The binder covers a largely helical surface of the target, an MPN domain-containing protein from Sphingomonadaceae. Leucine, isoleucine, valine and alanine form a hydrophobic patch there, with several arginines and an aspartate around it.

Target sequence: MADVETLRVIHIDAAGGVIAVEDYPGNASAVALPLRRVIGDALRLDTRGLILSHNHPGGDPQPSAADRAATSLLARVAAALGIRVHDHLIRGGGRCVSFRQLGLL

The starting design is a 78-residue minibinder: MPFPYTREDIEILFEIFPAYGRLLASRLRARGDPRLPRLRAAWRRSYRRLLRARRGPPQAVAALFAEAFARLRERYAR

Co-folded model of the target and the binder:
Amino acid sequence: MADVETLRVIHIDAAGGVIAVEDYPGNASAVALPLRRVIGDALRLDTRGLILSHNHPGGDPQPSAADRAATSLLARVAAALGIRVHDHLIRGGGRCVSFRQLGLL
Amino acid sequence: MPFPYTREDIEILFEIFPAYGRLLASRLRARGDPRLPRLRAAWRRSYRRLLRARRGPPQAVAALFAEAFARLRERYAR
């Protein structure tokens, strides 16, 4: 259970309120965030903002190349839909790293 | 502030736009909403425009998607 990557997505409305928290269990490949599921849910919820959070079971919270590529893809597609990706947080080893603070968003 | 959109991004948007149209149509149909024919016509008009622009620069196509999604959301998502 705790040894798989799990993506948590916080959906935010136009007023800045949290409207849902969705957990997406990890896939065999972290390269493809479940883009279609995340985007599909965002459209159903009329989401205007997203905060992503996921864990690295290995304990190193630094973004992988795959994490960076997947986050960039989601941010580009979301932007065309009028949805802002506010941040992506990675948890590992009791630490937390922010894409926004690293300049990756 | 402009994202460097790629051709692949555009192809993903071409998958999402019909899915969004179906989502909105399903909702309007489920509640008997009289806007359903107008939604379908607006979606078709937007889709035709996007198809005509498909081979253009990715940044320009993405801007057209942004306008189309915003219009459908504003008028039919509620």

Its N-terminal loop, helix 1 and helix 3 face the target. All structures and outcomes here are computed, with binding judged by scoring predicted interfaces and never measured. Each mutant is compared with the baseline, the best design up to that point, and every substitution is in the binder.

## Mutant 1: position 3

F3->Y adds a hydroxyl to a loop residue that rests against the target's A75, R76 and A79. The mutant ranks better and becomes the baseline. Tyrosine keeps the same partners, so the contacts do not explain the gain, though a polar tip may suit a ring lying beside an arginine.

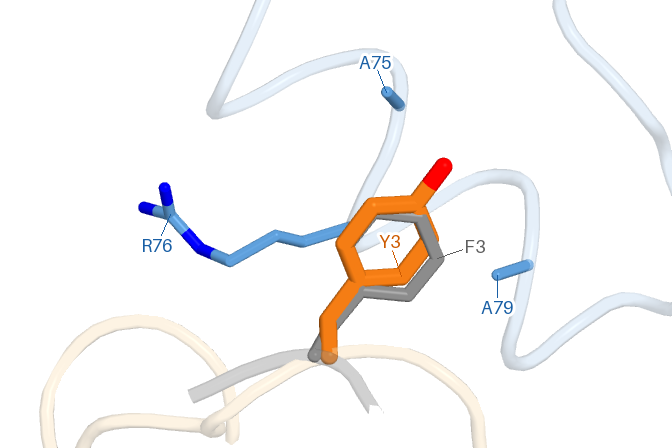
F3->Y beside target A75, R76 and A79, with the old side chain gray, the new one orange and target residues blue. Here and below, any dashes link polar atoms that lie close in one sampled model; the text goes by what most predictions agree on, which may be fewer bonds.

## Mutant 2: positions 5 and 66

Y5->W and A66->L enlarge two residues near the target's A80. Y5 packs against target R76 and A80 and hydrogen-bonds to their backbone, while A66, in helix 3, only grazes A80. Predicted binding is far weaker, and the baseline stands. The mutant cannot be placed reliably on the target. Losing the tyrosine hydroxyl or crowding A80 could each be responsible.

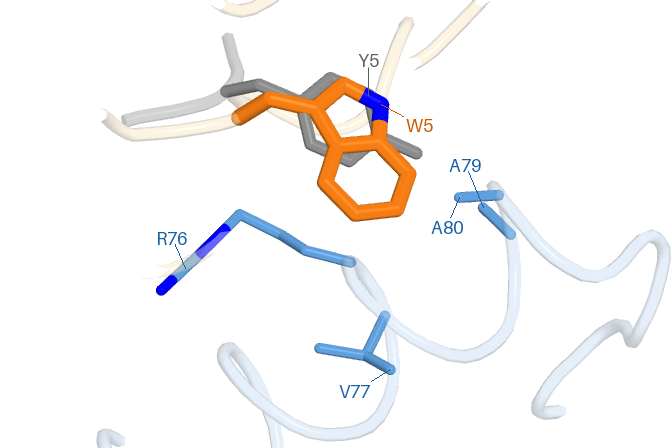
Y5->W overlaid on the baseline pose, with target R76, V77, A79 and A80.

## Mutant 3: positions 4 and 29

P4->E replaces a loop proline that brushes the target's R76, and R29->E reverses a charge in helix 1 that has no lasting target contact. The pair is predicted to boost binding greatly, and both are carried forward. Contacts at these positions stay as they were. A less positive binder may suit this arginine-rich surface, or the loop may settle better without proline.

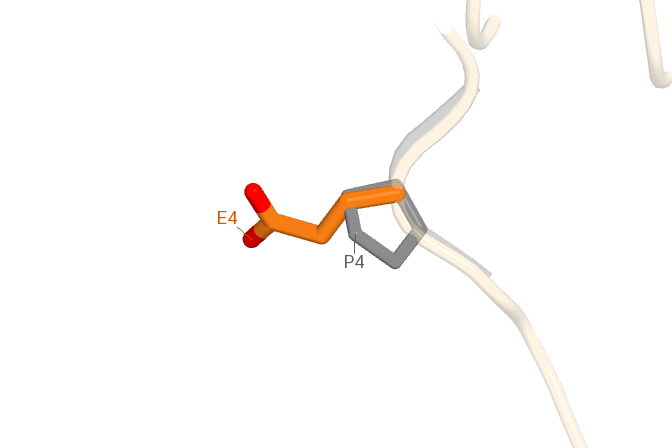
P4->E, with no target residue close enough to be drawn.

## Mutant 4: positions 8 and 12

E8->R and I12->L both fall in helix 1. E8 just reaches the target's L73, whereas I12 sits against target L35, L73 and V77. The mutant is inferior by the score and is set aside. R8 makes no steady contact, and L12 retains only L73. Isoleucine's branching probably fits this patch better, although the added positive charge may also cost something.

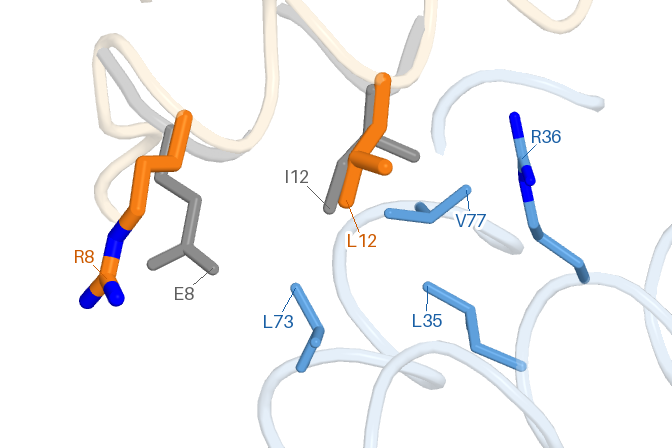
I12->L and E8->R, with target L35, R36, L73 and V77.

## Mutant 5: positions 27 and 73

R27->K and R73->K both preserve charge. R27, in helix 1, packs on the target's R44 and hydrogen-bonds to its backbone. R73, in helix 3, forms a salt bridge with target D46, lies against R48 despite their like charges, and hydrogen-bonds to the backbone of L81.

This mutant ranks far worse, so both arginines stay. K27 keeps the hydrogen bond but loses the packing. K73 keeps the salt bridge but loses the R48 packing and the L81 bond. Arginine's flat guanidinium group seems to offer something that charge alone cannot.

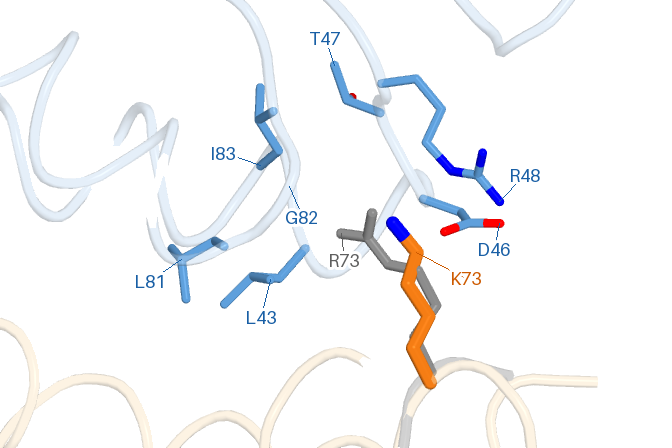
R73->K among target D46, R48, L81 and their neighbors.

## Mutant 6: position 76

Y76->F removes a hydroxyl from a helix 3 residue that has no consistent contact with the target. Predicted binding is weaker, and the tyrosine is retained. F76 makes no steady contact either, leaving the loss unexplained by the interface. The hydroxyl may matter within the binder itself.

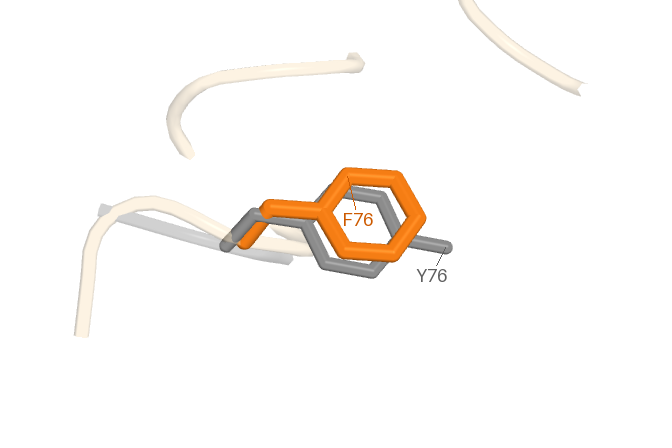
Y76->F in the binder, with no target residue near enough to show.

## Mutant 7: positions 3 and 5

Y3->N and Y5->K exchange the loop's tyrosines for polar side chains. Between them, the rings cover the target's A75, R76, A79 and A80, and Y5 bonds to the R76 backbone. The change is predicted to diminish binding sharply and is not kept. No dependable pose emerges. Lost aromatic packing is a likely cause, perhaps compounded by a lysine near R76.

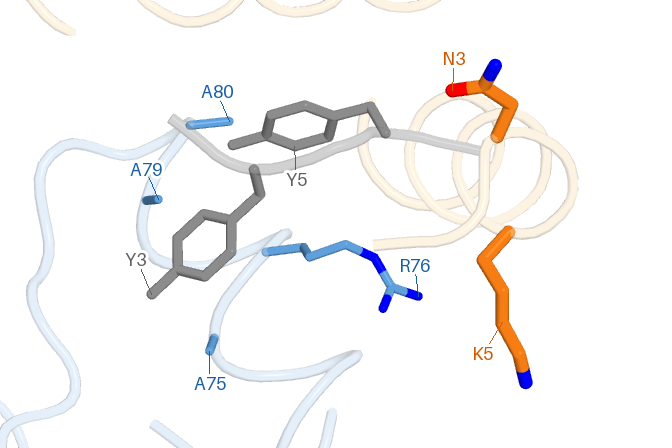
Y5->K and Y3->N superimposed on the baseline pose, with target A75, R76, A79 and A80.

## Mutant 8: positions 9 and 13

D9->V and L13->M alter successive turns of helix 1. D9 packs and forms a salt bridge with the target's R76, and L13 contacts target A80. By the score the mutant is far inferior, leaving the baseline in place.

V9 packs on R76 and V77, and M13 still meets A80. The binder's E4 gains a backbone hydrogen bond to R76, and its E8 now packs on target L73. These additions apparently cannot offset the lost salt bridge, though methionine may share the blame.

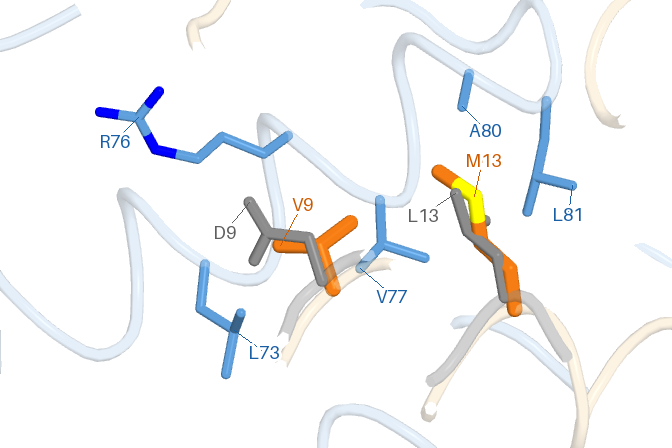
D9->V and L13->M facing target L73, R76, V77, A80 and L81.

## Mutant 9: positions 3 and 76

Y3->F restores the starting ring against the target's A75, R76 and A79, while Y76->F again changes a binder residue without steady target contact. The combination ranks worse and is dropped. The contacts are unchanged and offer no explanation, but the result agrees with the single mutants, which favor tyrosine at each position.

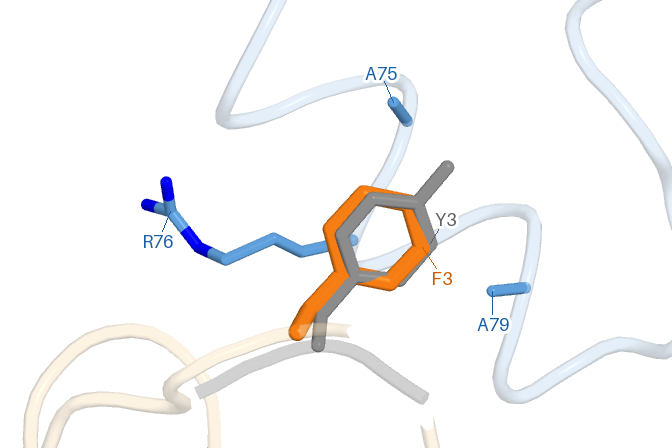
Y3->F beside target A75, R76 and A79.

## Mutant 10: positions 9 and 20

D9->W and Y20->W put tryptophans into helix 1, replacing the salt-bridge partner of target R76 and the ring that lies on target L43. Predicted binding is much weaker, and neither is adopted. The model finds no trustworthy placement. Removing the acid may again be costly, but either bulky ring could also obstruct the fit.

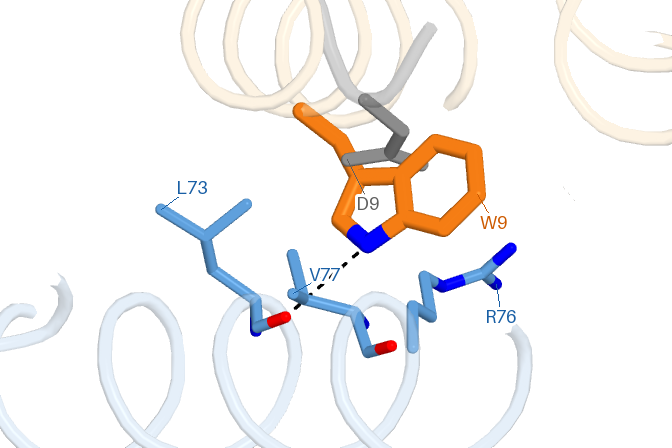
D9->W with target L73, R76 and V77.

## Mutant 11: positions 5 and 15

Y5->W returns, now with E15->T. Y5 supplies packing on the target's R76 and A80 and a hydrogen bond to the R76 backbone, while E15, in helix 1, forms a salt bridge with target R36. The mutant ranks far below the baseline, which is unchanged.

W5 preserves the packing without the hydrogen bond, T15 hardly reaches R36, and the binder's I12 loses target V77. The missing polar interactions probably both matter, but their effects cannot be separated.

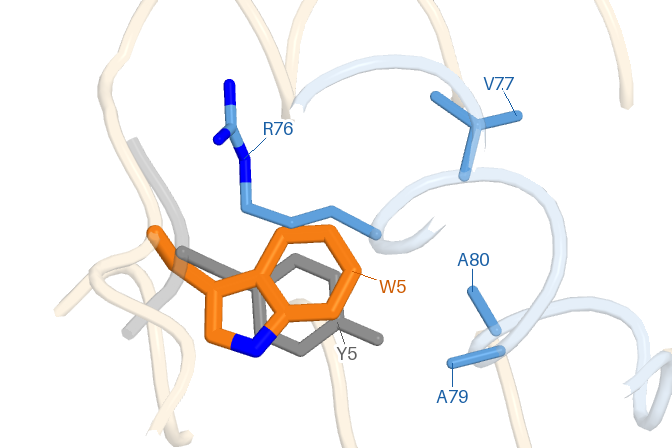
Y5->W against target R76, V77, A79 and A80.

## Mutant 12: positions 26 and 65

S26->A changes a helix 1 residue with no stable target contact, and F65->L shrinks a helix 3 residue that skims the target's A80. The mutant is superior by the score, and both substitutions enter the baseline.

Neither new residue contacts the target steadily, yet the binder's L13 gains packing on target V77 and its I16 on target L81. Alanine favors helices, and leucine may let helix 1 sit closer, so the benefit is plausibly indirect.

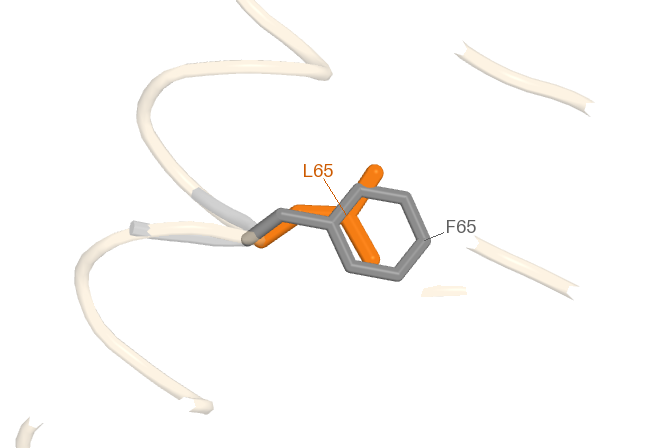
F65->L, with no target residue within drawing distance.

## Mutant 13: position 3

Y3->Q swaps the ring covering the target's A75, R76 and A79 for a flexible amide. This is predicted to diminish binding greatly, so tyrosine stays. Q3 reaches only R76, and the binder's I16 loses target L81. As a lone substitution, it is good evidence that position 3 needs a broad ring to cover the alanines.

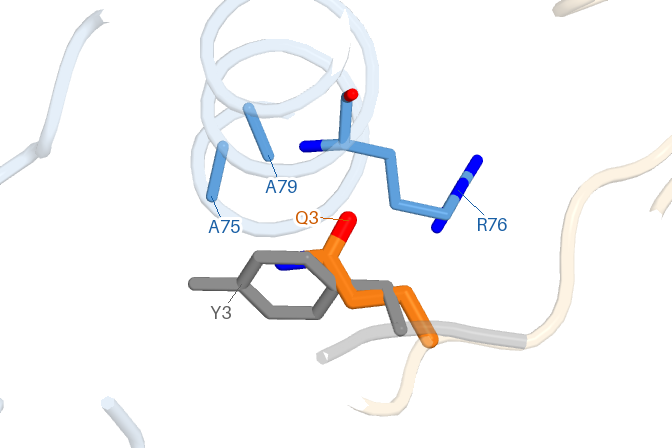
Y3->Q near target A75, R76 and A79.

## Mutant 14: positions 3 and 4

Y3->F and E4->P return the loop to its starting sequence. Y3 lies on the target's A75, R76 and A79, and E4 makes glancing contact with R76. The mutant ranks much worse and is discarded.

F3 and P4 keep those contacts, but the binder's I12 loses its packing on target L73, as does its R27 on target R44. The loop may influence how helix 1 sits. The drop hints that E4 contributed to the gain in mutant 3, without isolating it.

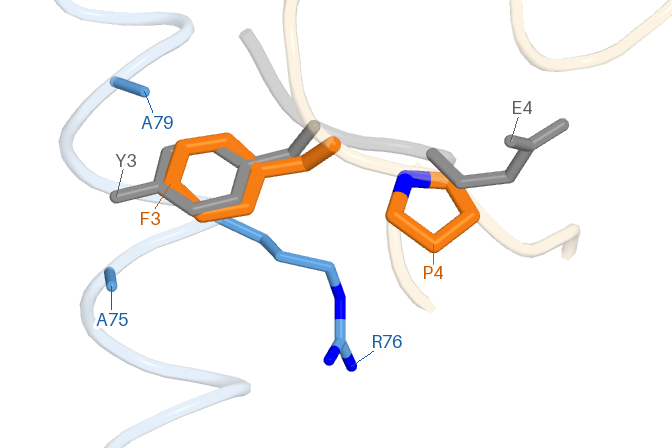
Y3->F and E4->P, with target A75, R76 and A79.

## Mutant 15: position 73

R73->V shortens a binder side chain that, in this baseline, lies against the target's R48 and hydrogen-bonds to the L81 backbone. Predicted binding is far weaker, and arginine remains. The complex has no reliable pose. Valine lacks both the reach and the hydrogen-bond donors, which suggests that R73 anchors this end of the interface.

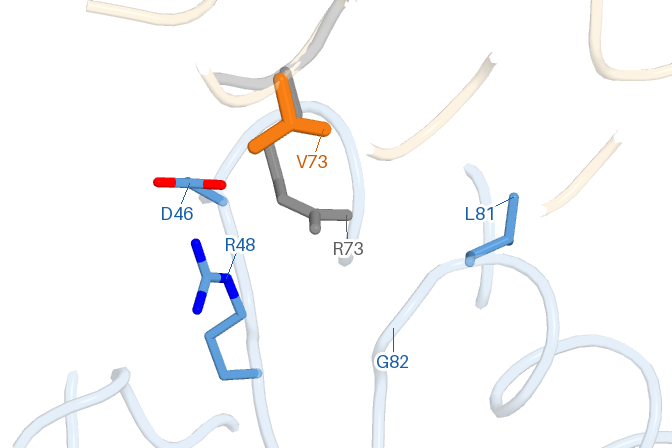
R73->V laid onto the baseline pose, with target D46, R48, L81 and G82.

## Mutant 16: positions 4 and 27

E4->D shortens the acid at the fringe of target R76. R27->E reverses the charge of the residue that packs and hydrogen-bonds with target R44. The mutant ranks about level with the baseline, which is kept.

D4 still brushes R76, while E27 retains only a faint touch on R44. The R27 contacts may be dispensable, or attraction to R44 may compensate for them. This makes position 73 the likelier source of the loss in mutant 5.

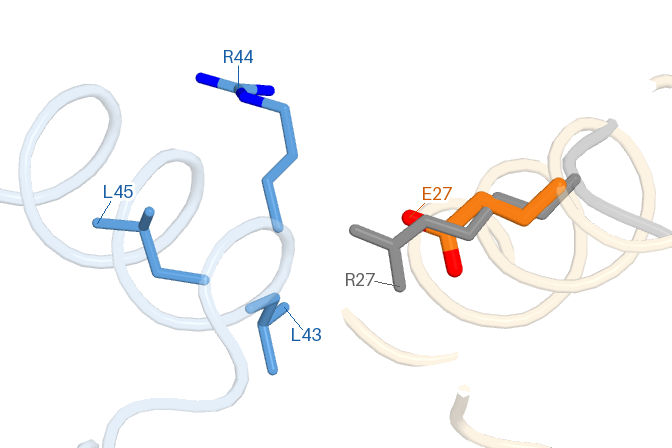
R27->E beside target L43, R44 and L45.

## Mutant 17: positions 2 and 13

P2->R replaces a loop residue that grazes the target's A79, and L13->F enlarges one nestled among target V77, A80 and L81. The result is far inferior by the score and is not carried forward. R2 has no steady contact, F13 loses L81, and the binder's I12 loses V77. The ring may be too bulky here, and the extra positive charge may add to the penalty.

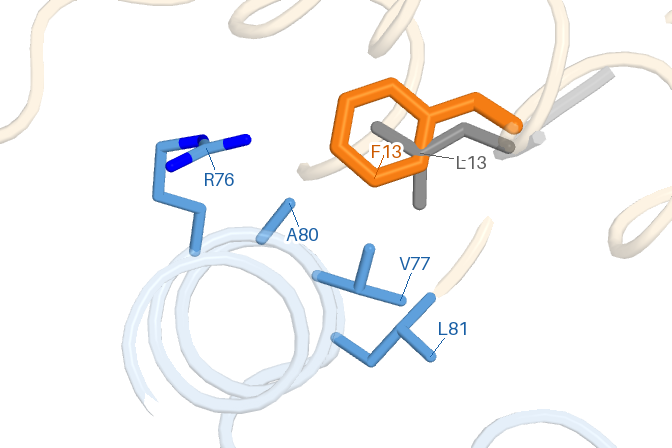
L13->F with target R76, V77, A80 and L81.

## Mutant 18: positions 3 and 5

Y3->L and Y5->A substitute smaller hydrophobic groups for the rings over the target's A75, R76, A79 and A80, including the Y5 hydroxyl site near the R76 and A80 backbone. Predicted binding is much weaker, and the baseline holds. No convincing pose is found. As in mutant 7, the loop seems to depend on its rings, and hydrophobicity alone appears insufficient.

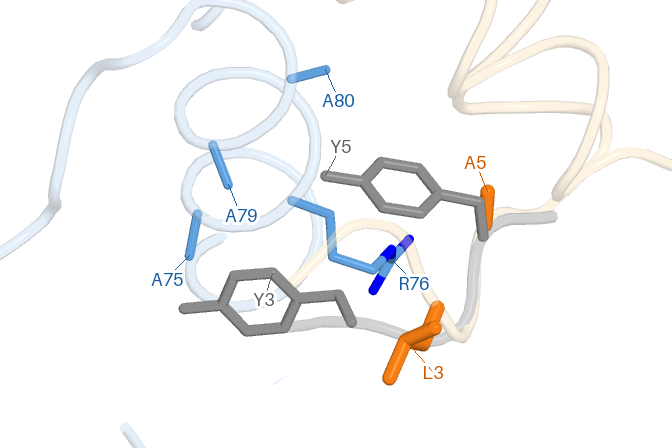
Y5->A and Y3->L overlaid on the baseline pose, with target A75, R76, A79 and A80.

## The resulting design

The best design overall is mutant 12, carrying F3->Y, P4->E, S26->A, R29->E and F65->L. It ranks far better than the start, and its interface is predicted with confidence.

Final sequence: MPYEYTREDIEILFEIFPAYGRLLAARLEARGDPRLPRLRAAWRRSYRRLLRARRGPPQAVAALLAEAFARLRERYAR

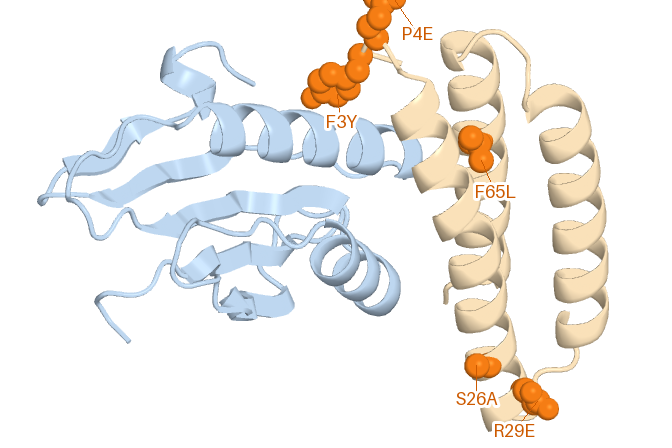
The final complex, with the target pale blue, the binder pale orange and side chains that differ from the start as orange spheres.

## What the target wants

The predictions favor a binder that surrounds the target's R76. Binder position 3 needs a ring, preferably tyrosine, across A75, R76 and A79. Tyrosine at 5 supplies packing and backbone hydrogen bonds, and aspartate at 9 supplies a salt bridge. Positions 5 and 9 were only changed alongside others, so their individual roles are less certain.

Over the hydrophobic patch, the favored arrangement has binder I12 on target L35, L73 and V77, and binder L13 on V77, A80 and L81. The binder's I16, Y20, L23, A66 and F69 extend the packing. At the edges, the predictions favor binder E15 opposite target R36 and, more firmly, arginine at binder position 73 reaching the target's L81 backbone. Position 27 appears more tolerant.

Residues with little or no contact also count: the models favor binder E4 with E29, A26 with L65, and Y76. They argue against stripping the loop's rings, shortening R73, trading acids for neutral residues opposite the target's arginines, or forcing larger side chains into the packed surface.